User: The target is a Knr4/Smi1-like domain-containing protein from Pseudomonas.

Target sequence: MSYDKILNELGAESMSFETKRPSNCLPDDIKISESLNQLLDRFKTAIVFSNGAKFKTPKKMPIGDQDGFVFLDVIYGLAPDSNNIYYKNEMYANQIRGELYTFGESGGGDQFCINKNTEEVYYWYHEAKDDASSLFLIAPSFTSFFEQLTPDNDETDSKDDDGIVSAEFNF

Starting minibinder: MTRREVFRALVALGRELTKKGIQTPEAKEALRIMLDYYDYGPDSGITPEELRAAIQQAERLVAQ

A model of the two together, with the target as the first chain:
Amino acid sequence: MSYDKILNELGAESMSFETKRPSNCLPDDIKISESLNQLLDRFKTAIVFSNGAKFKTPKKMPIGDQDGFVFLDVIYGLAPDSNNIYYKNEMYANQIRGELYTFGESGGGDQFCINKNTEEVYYWYHEAKDDASSLFLIAPSFTSFFEQLTPDNDETDSKDDDGIVSAEFNF
Amino acid sequence: MTRREVFRALVALGRELTKKGIQTPEAKEALRIMLDYYDYGPDSGITPEELRAAIQQAERLVAQ
């Protein structure tokens, strides 16, 4: 599966984050879906979106903004830093149901998750009162979810500038 | 400023500093403060004033 058009529209860029904690970034039992693994193999590091990435929920949900959007800030990566996907899943292991794994974050601590067996995509709301109200099914697969992302309209990315999509940030 | 807004600023400023080849300790510290705030929010121990100062410092460095 090629995501080239959407990656360009969102201004997807590799970003390395310096670790400030001992990292437990070793692979574990998580079976990452093929569709997500294509991105992880391609980018190696966390993926950020210079034009933003928002997703219209399939129905009105308490997690969405007034127009029904949730926002994907970062897809976790394989670099040994604070946005490593295995480290993040260890961090949330006791909070998110075991059949799910997190692959990305919204900027309030909310997580985007995939069901290990079905590939269904859930939004996990970290401030929910209980586990029953924490998870929202938003897409039938990672591919469906990712293909429906749109830029956050403050700026549509220039196609020429996006030729640097794989450029690395180091700080 | 929301954590998402801070993250967007972090990405934009990190991109500009990288484009200009600015890899100084003060640039790295400014970006680190923004990342810590994004990761931990109120639990970061970073005050709104410190966050604003970090963003302003990164902006100054981009503008040089």
């Amino acid at each position: 599966m090629s995501y080239d058009k959407i990656l360009n529209e969102l201004g997807a860029e590799s970003m390395s984050f310096e670790t400030k904690r001992p990292s437990n970034c070793l692979p574990d039992d998580i079976k990452i879906s093929e569709s997500l693994n294509q991105l992880l193999d391609r980018f190696k590091t966390a993926i950020v979106f210079s034009n933003g990435a928002k997703f219209k929920t399939p129905k009105k949900m308490p997690i969405g903004d007034q127009d029904g959007f949730v926002f994907l800030d970062v897809i976790y990566g394989l670099a040994p830093d604070s946005n490593n996907i295995y480290y993040k899943n260890e961090m949330y292991a006791n909070q998110i149901r075991g059949e799910l794994y997190t692959f990305g974050e919204s900027g309030g601590g909310d997580q985007f998750c995939i069901n290990k067996n079905t590939e269904e995509v859930y939004y996990w709301y970290h401030e929910a009162k209980d586990d029953a109200s924490s998870l929202f099914l938003i897409a039938p697969s990672f591919t469906s979810f990712f293909e429906q992302l749109t830029p956050d309209n403050d700026e549509t990315d220039s196609k020429d500038d996006d030729g640097i999509v794989s450029a690395e940030f180091n700080f | 400023m929301t954590r998402r807004e801070v993250f967007r600023a972090l990405v934009a400023l990190g991109r500009e500093l990288t484009k200009k080849g600015i890899q100084t300790p003060e640039a790295k510290e400014a970006l680190r403060i923004m990342l810590d705030y994004y990761d931990y929010g109120p639990d970061s121990g970073i005050t709104p004033e410190e966050l604003r100062a970090a963003i302003q410092q990164a902006e100054r460095l981009v503008a040089q």

All structures and outcomes here are computed predictions, not experimental measurements.

The first mutant pairs Leu35Tyr in the binder's helix 2 with Thr47Asp in a loop. The starting design has no reliable pose, so the old contacts are unknown. Would these mutations hurt how it sticks to the target?

Model: No, likely no real effect is predicted. The binder still has no clear placement, and the starting design remains the baseline.

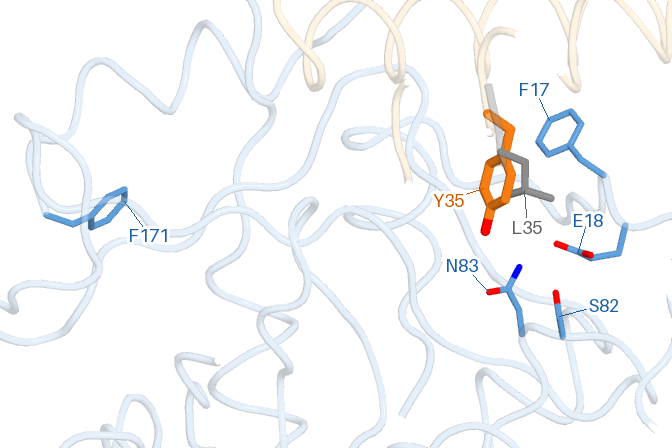
Leu35Tyr near target Phe17, Glu18 and Ser82, with the old side chain gray, the new one orange and target residues blue. Each close-up shows one of several predicted models, with close polar atoms joined by dashes; the discussion ignores those that don't recur across predictions.

User: Judge Arg4Ser with Arg8Val, both in helix 1: does predicted binding drop?

Model: Yes, it drops. Two positive charges are removed, but without a trustworthy pose, no contact explains the decline.

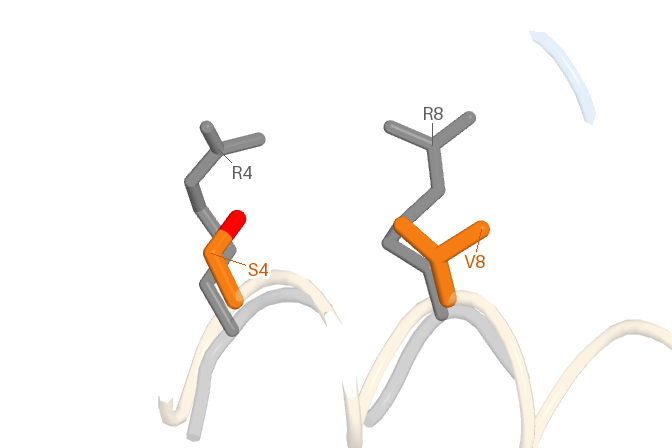
Arg4Ser and Arg8Val, with the old binder laid onto the new pose and no target residue close enough to draw.

User: Is Leu35Val with Asp36Tyr, in helix 2, predicted to improve on the baseline?

Model: No, it is a step backward, and the pose stays uncertain. Valine suits helices less well than leucine, which might contribute.

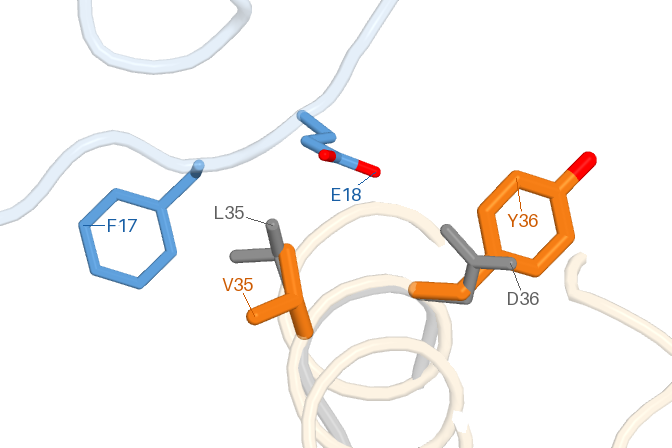
Leu35Val and Asp36Tyr near target Phe17 and Glu18, with the old binder laid onto the new pose.

User: Statement: Arg4Trp and Val11Trp in helix 1, plus Lys28Arg in helix 2, would impair recognition of the target. True?

Model: True, recognition is predicted to suffer. The added aromatic bulk yields no dependable pose, so the cause is unclear.

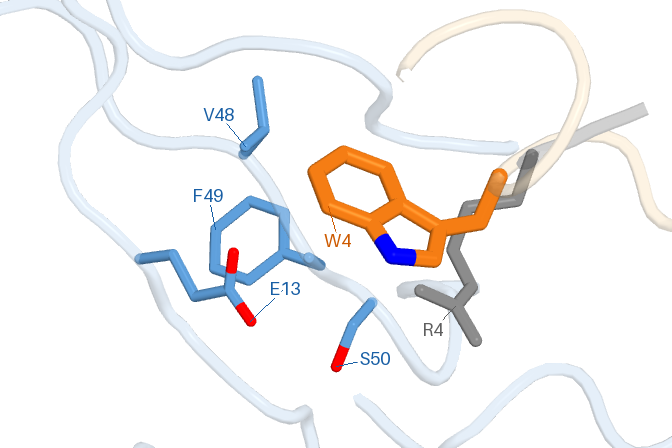
Arg4Trp near target Glu13, Val48 and Phe49, with the old binder laid onto the new pose.

User: Would Phe7Arg, Arg8Lys and Thr18Gln, all in helix 1, hurt binding?

Model: Yes, they are predicted to hurt. Trading an aromatic ring for a charge could cost hydrophobic packing, but there are no reliable contacts to confirm that.

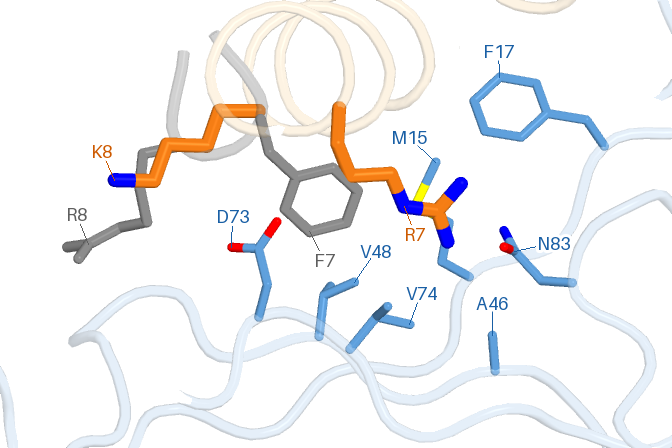
Phe7Arg and Arg8Lys near target Phe17, Asp73 and Val74.

User: Judge Arg8Lys in helix 1 with Arg32Tyr and Tyr40Phe in helix 2: does predicted binding drop?

Model: No, it climbs sharply, and a credible pose appears. Binder Tyr32 rests against target Lys20, and binder Phe40 against target Arg21, while binder Lys8 makes no lasting contact. Aromatic rings can lie along these long basic side chains, and removing the binder's Arg32 may relieve charge repulsion. No single mutation can take the credit, and all three enter the baseline.

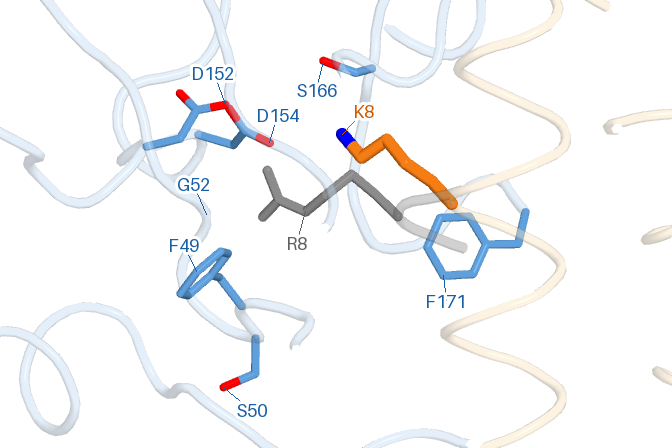
Arg8Lys near target Phe49, Ser50 and Asp152.

User: Binder Val6, in helix 1, has no consistent target contact. Is Val6Met predicted to be an improvement?

Model: Yes, an improvement, and it is carried forward. Met6 has no stable partner either. Binder Leu13 gains packing with target Val165, while binder Leu10 leaves target Phe17 and binder Asp39 loses its hydrogen bond to target Ser82. The benefit seems indirect, and these changes do not clearly explain it.

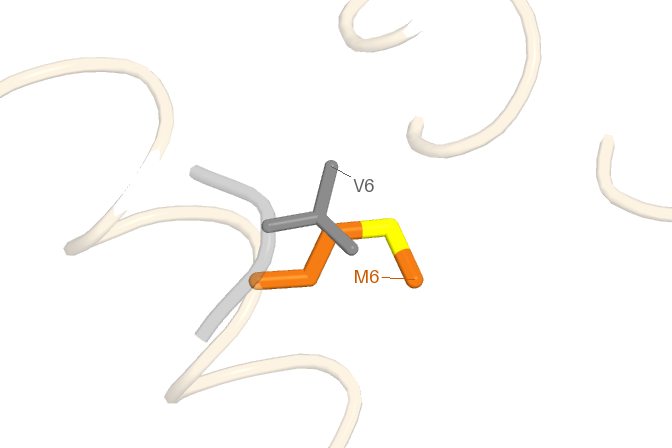
Val6Met, with no target residue close enough to draw.

User: Binder Tyr32, in helix 2, lies against target Thr19 and Lys20. Statement: Tyr32Asp would impair recognition. True?

Model: True, predicted recognition is impaired. Asp32 only grazes target Glu18, Thr19 and Lys20. Contacts appear elsewhere, including a salt bridge from binder Arg3 to target Glu105, but apparently cannot replace the ring's packing. A short acid seems a poor fit here, even beside a lysine.

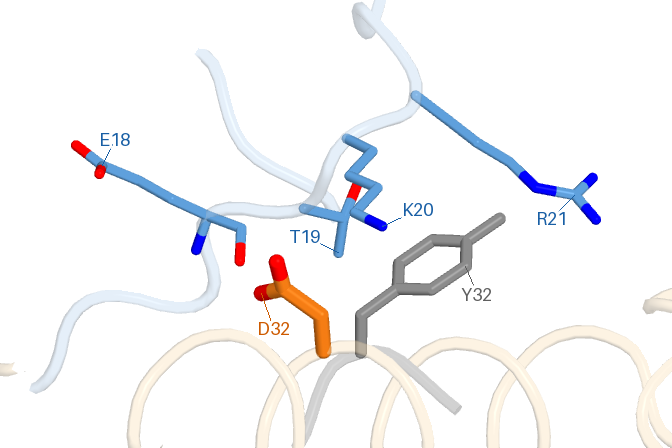
Tyr32Asp near target Glu18, Thr19, Lys20 and Arg21.

User: In binder helix 1, Arg4 touches target Phe71 and Gly107 and forms a salt bridge with Asp73. Binder Arg15 bridges to target Glu13 and touches Ser50, while binder Glu5 has no regular partner. Would Arg4Ser, Glu5Leu and Arg15Asp hurt binding?

Model: Yes, they are predicted to hurt badly, and the pose becomes unreliable. A likely reason is that both bridging arginines are gone and an acid now sits where it could repel target Glu13.

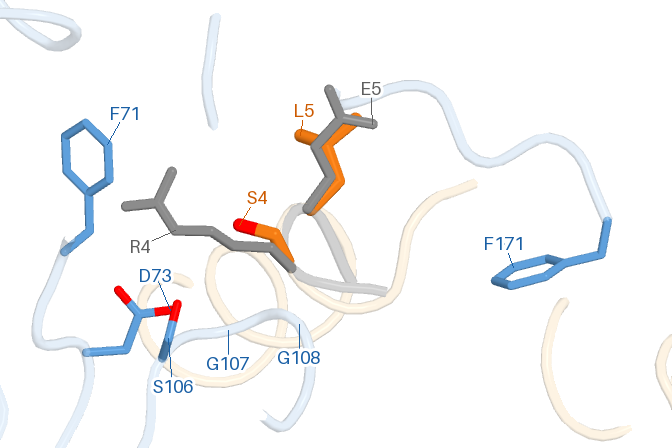
Arg4Ser and Glu5Leu near target Phe71, Asp73 and Gly107.

User: Binder Val11 nestles among target Met15, Phe17 and Val48. Binder Leu35 meets that same phenylalanine from helix 2, and binder Arg15 pairs with target Glu13. Judge Val11Ile, Arg15Glu and Leu35Gly: does predicted binding drop?

Model: Yes, it drops steeply, leaving no convincing pose. Charge reversal, crowding by isoleucine, and glycine's lost packing and helix stability could each contribute.

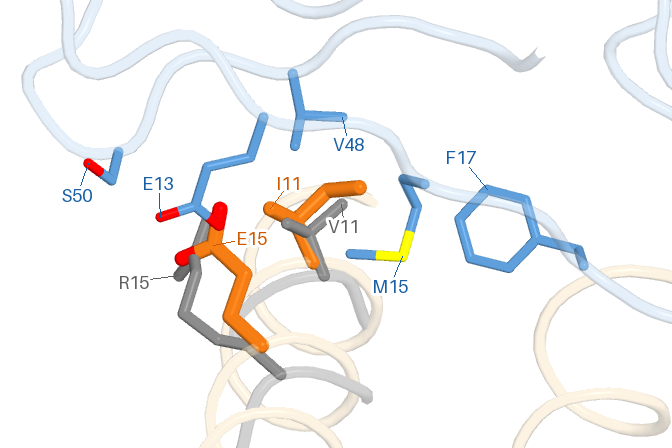
Val11Ile and Arg15Glu near target Glu13, Met15, Phe17 and Val48.

User: In helix 1, binder Phe7 contacts target Phe17, Asp73, Val74 and Gly107, binder Leu13 contacts target Val165, and binder Glu5 is unengaged. Is the Glu5Trp, Phe7Ile and Leu13Phe mutant predicted to beat the baseline?

Model: No, it is a large step backward, with no dependable placement. Isoleucine may not fill the space of the binder's Phe7 ring, though the two new aromatics could also interfere.

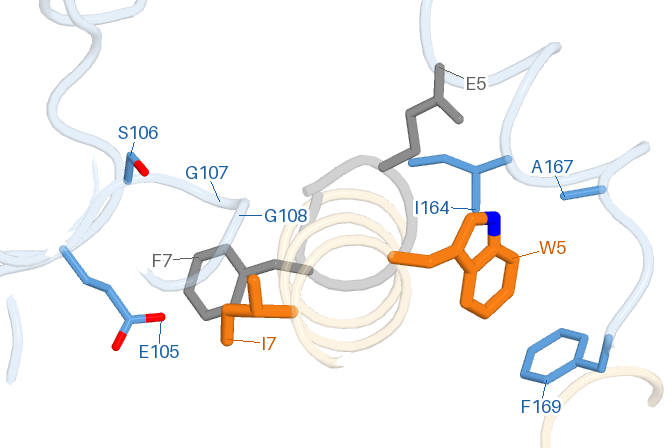
Glu5Trp and Phe7Ile near target Glu105, Gly107 and Phe169.

User: Binder Val62, in helix 3, just brushes target Val165. Statement: Val62Ala would impair recognition. True?

Model: True, recognition is expected to weaken. Ala62 keeps no regular contact, and the binder shifts. Its Met1 and Ala9 leave target Phe169, and its Phe7 leaves target Phe17, although its Arg3, Leu10 and Arg15 gain contacts. The valine may help position the binder despite its light touch.

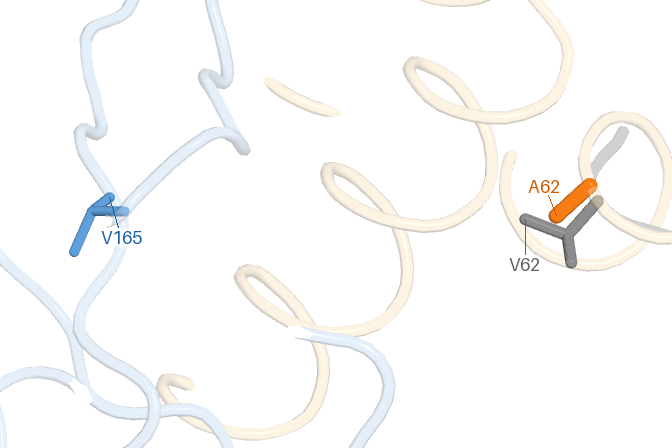
Val62Ala near target Val165.

User: Neither Gly14 nor Lys19, in binder helix 1, holds a target contact. Would Gly14Gln with Lys19Glu hurt binding?

Model: No, they are actually predicted to help, and both join the baseline. Gln14 lies against target Met15 and hydrogen bonds to the backbone of target Ser16, while binder Glu19 stays unengaged. Binder Met1 gains a backbone hydrogen bond with target Glu168, and binder Arg3 and Leu51 meet target Phe171 and Phe169, respectively. Binder Phe7, Ala9 and Leu13 lose some packing. Glutamine plausibly adds reach and steadies the helix, but its effect is not isolated.

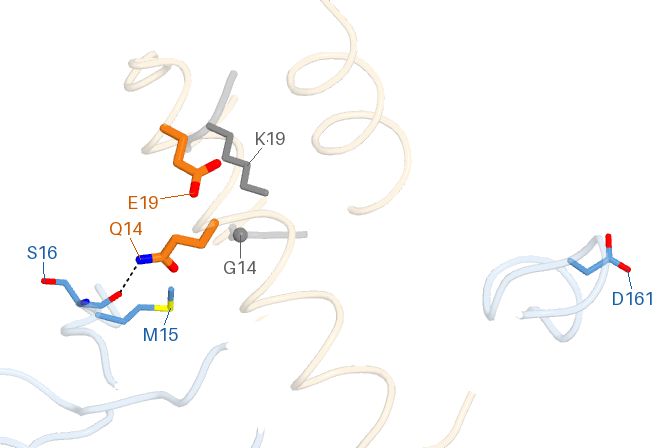
Gly14Gln and Lys19Glu near target Met15, Ser16 and Asp161.

User: Binder Glu29, in helix 2, forms a salt bridge with target Lys20. Judge Glu29Tyr: does predicted binding drop?

Model: Yes, it drops a long way. Tyr29 finds no lasting partner, and binder Met1 loses its backbone hydrogen bond to target Asn170. Since this is a lone mutation, it suggests that the charge pair with target Lys20 matters.

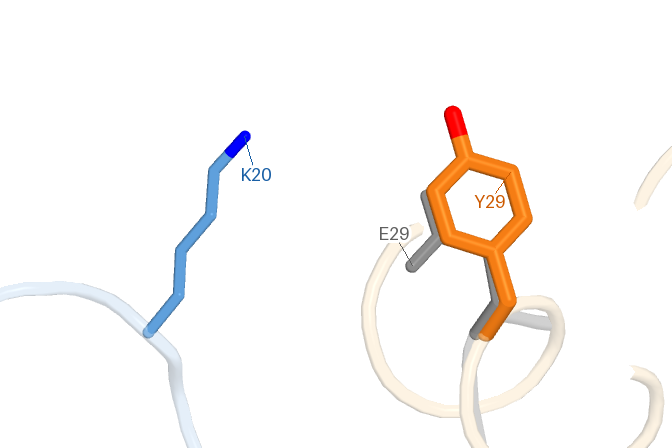
Glu29Tyr near target Lys20.

User: Binder Met1, in the opening loop, pairs its backbone with target Glu168 and Asn170. Both it and binder Leu51, in helix 3, touch target Phe169. Binder Arg4 bridges to target Asp73 and contacts Phe71 and Gly107. Are Met1Tyr, Arg4Tyr and Leu51Val together a predicted improvement?

Model: No, a major step backward. The pose moves: Tyr1 meets target Phe171, Tyr4 only skims target Asp73 and Gly107, and Val51 loses touch. Binder Leu10 and Asp39 regain contacts, but binder Arg3, Arg15 and Tyr37 lose packing. The missing salt bridge and backbone pairing probably both contribute.

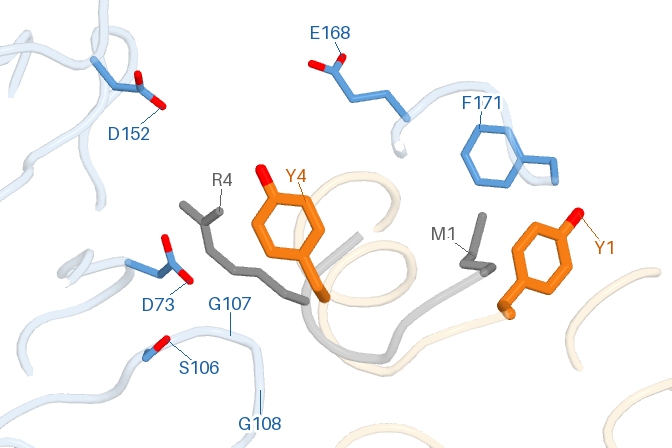
Met1Tyr and Arg4Tyr near target Asp73, Gly107, Glu168 and Phe171.

User: Binder Asp36, in helix 2, forms a salt bridge with target Arg21, and binder Glu59, in helix 3, grazes target Ile164. Statement: Asp36Glu with Glu59Arg would impair recognition. True?

Model: Not true; predicted recognition stays about steady, so the baseline is unchanged. Glu36 preserves the bridge and packing, suggesting that either acid serves, while Arg59 has no consistent contact. Binder Lys8 gains a salt bridge to target Glu155, and binder Met1 loses its hydrogen bond to target Asn170.

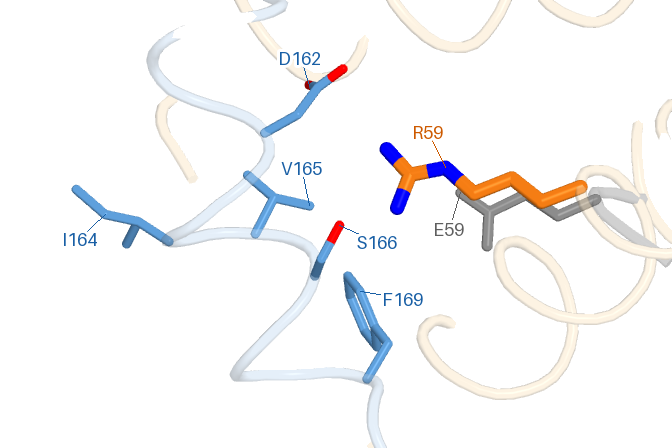
Glu59Arg near target Asp162, Ile164 and Val165.

User: Binder Arg15 contacts target Glu13 and Ser50. Binder Tyr38, in helix 2, hydrogen bonds to target Glu105 and the Gly108 backbone, while binder Gly41, in a loop, has no partner. Would Arg15Phe, Tyr38Glu and Gly41Ile hurt binding?

Model: Yes, they are predicted to hurt severely, and no reliable pose remains. Phenylalanine cannot form a salt bridge, glutamate may repel target Glu105, and isoleucine may strain the loop. Their effects cannot be separated.

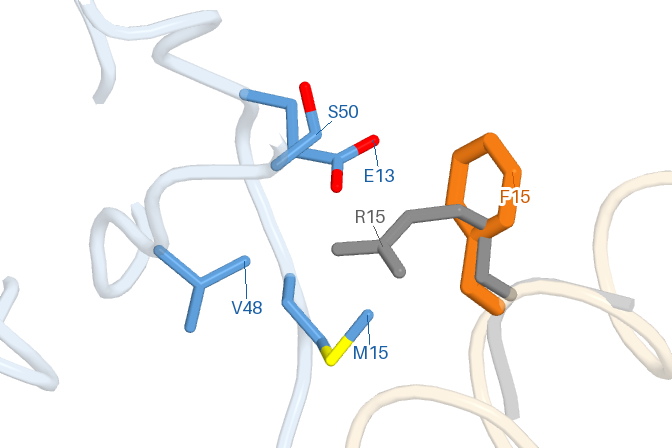
Arg15Phe near target Glu13, Met15 and Ser50, with the mutant laid onto the earlier design's pose.

User: Which design is best overall?

Model: The best carries Val6Met, Arg8Lys, Gly14Gln, Lys19Glu, Arg32Tyr and Tyr40Phe. Its modelled interface is confident, and it is predicted to bind far better than the start.

Final sequence: MTRREMFKALVALQRELTEKGIQTPEAKEALYIMLDYYDFGPDSGITPEELRAAIQQAERLVAQ

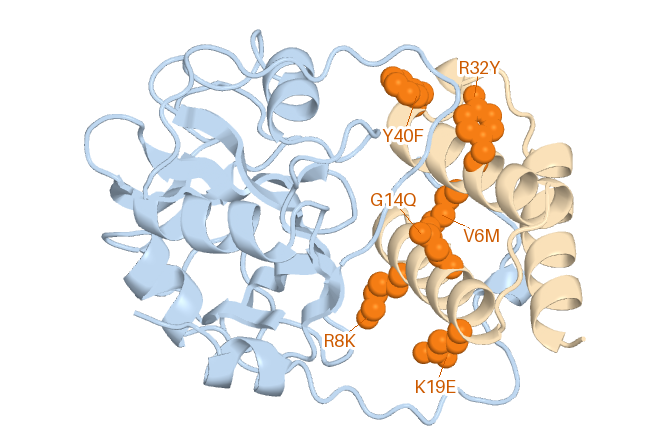
The whole final complex, with the target pale blue, the binder pale orange and side chains that differ from the start as orange spheres.

User: What does this target want from a binder?

Model: The predictions favor a hydrophobic center surrounded by matched charges. Binder Phe7, Val11 and Leu35 gather around target Phe17, flanked by binder Arg4 and Arg15, which pair with target Asp73 and Glu13. Binder Gln14 and Tyr38 add hydrogen bonds to the target backbone. Support for these positions comes from combined mutations, so each one's share is uncertain.

Facing target Lys20 and Arg21, the predictions favor acids at binder positions 29 and 36 and aromatic rings at 32 and 40, with single mutations supporting Glu29 and Tyr32. The target's tail is held by backbone pairing with binder Met1 and by hydrophobic packing from binder Leu51 and Ile55 around target Phe169. At binder position 62, valine is preferred to alanine.

The predictions argue against removing or reversing the bridging charges, replacing binder Tyr32 with a short acid, and combinations that shrink the central hydrophobic side chains.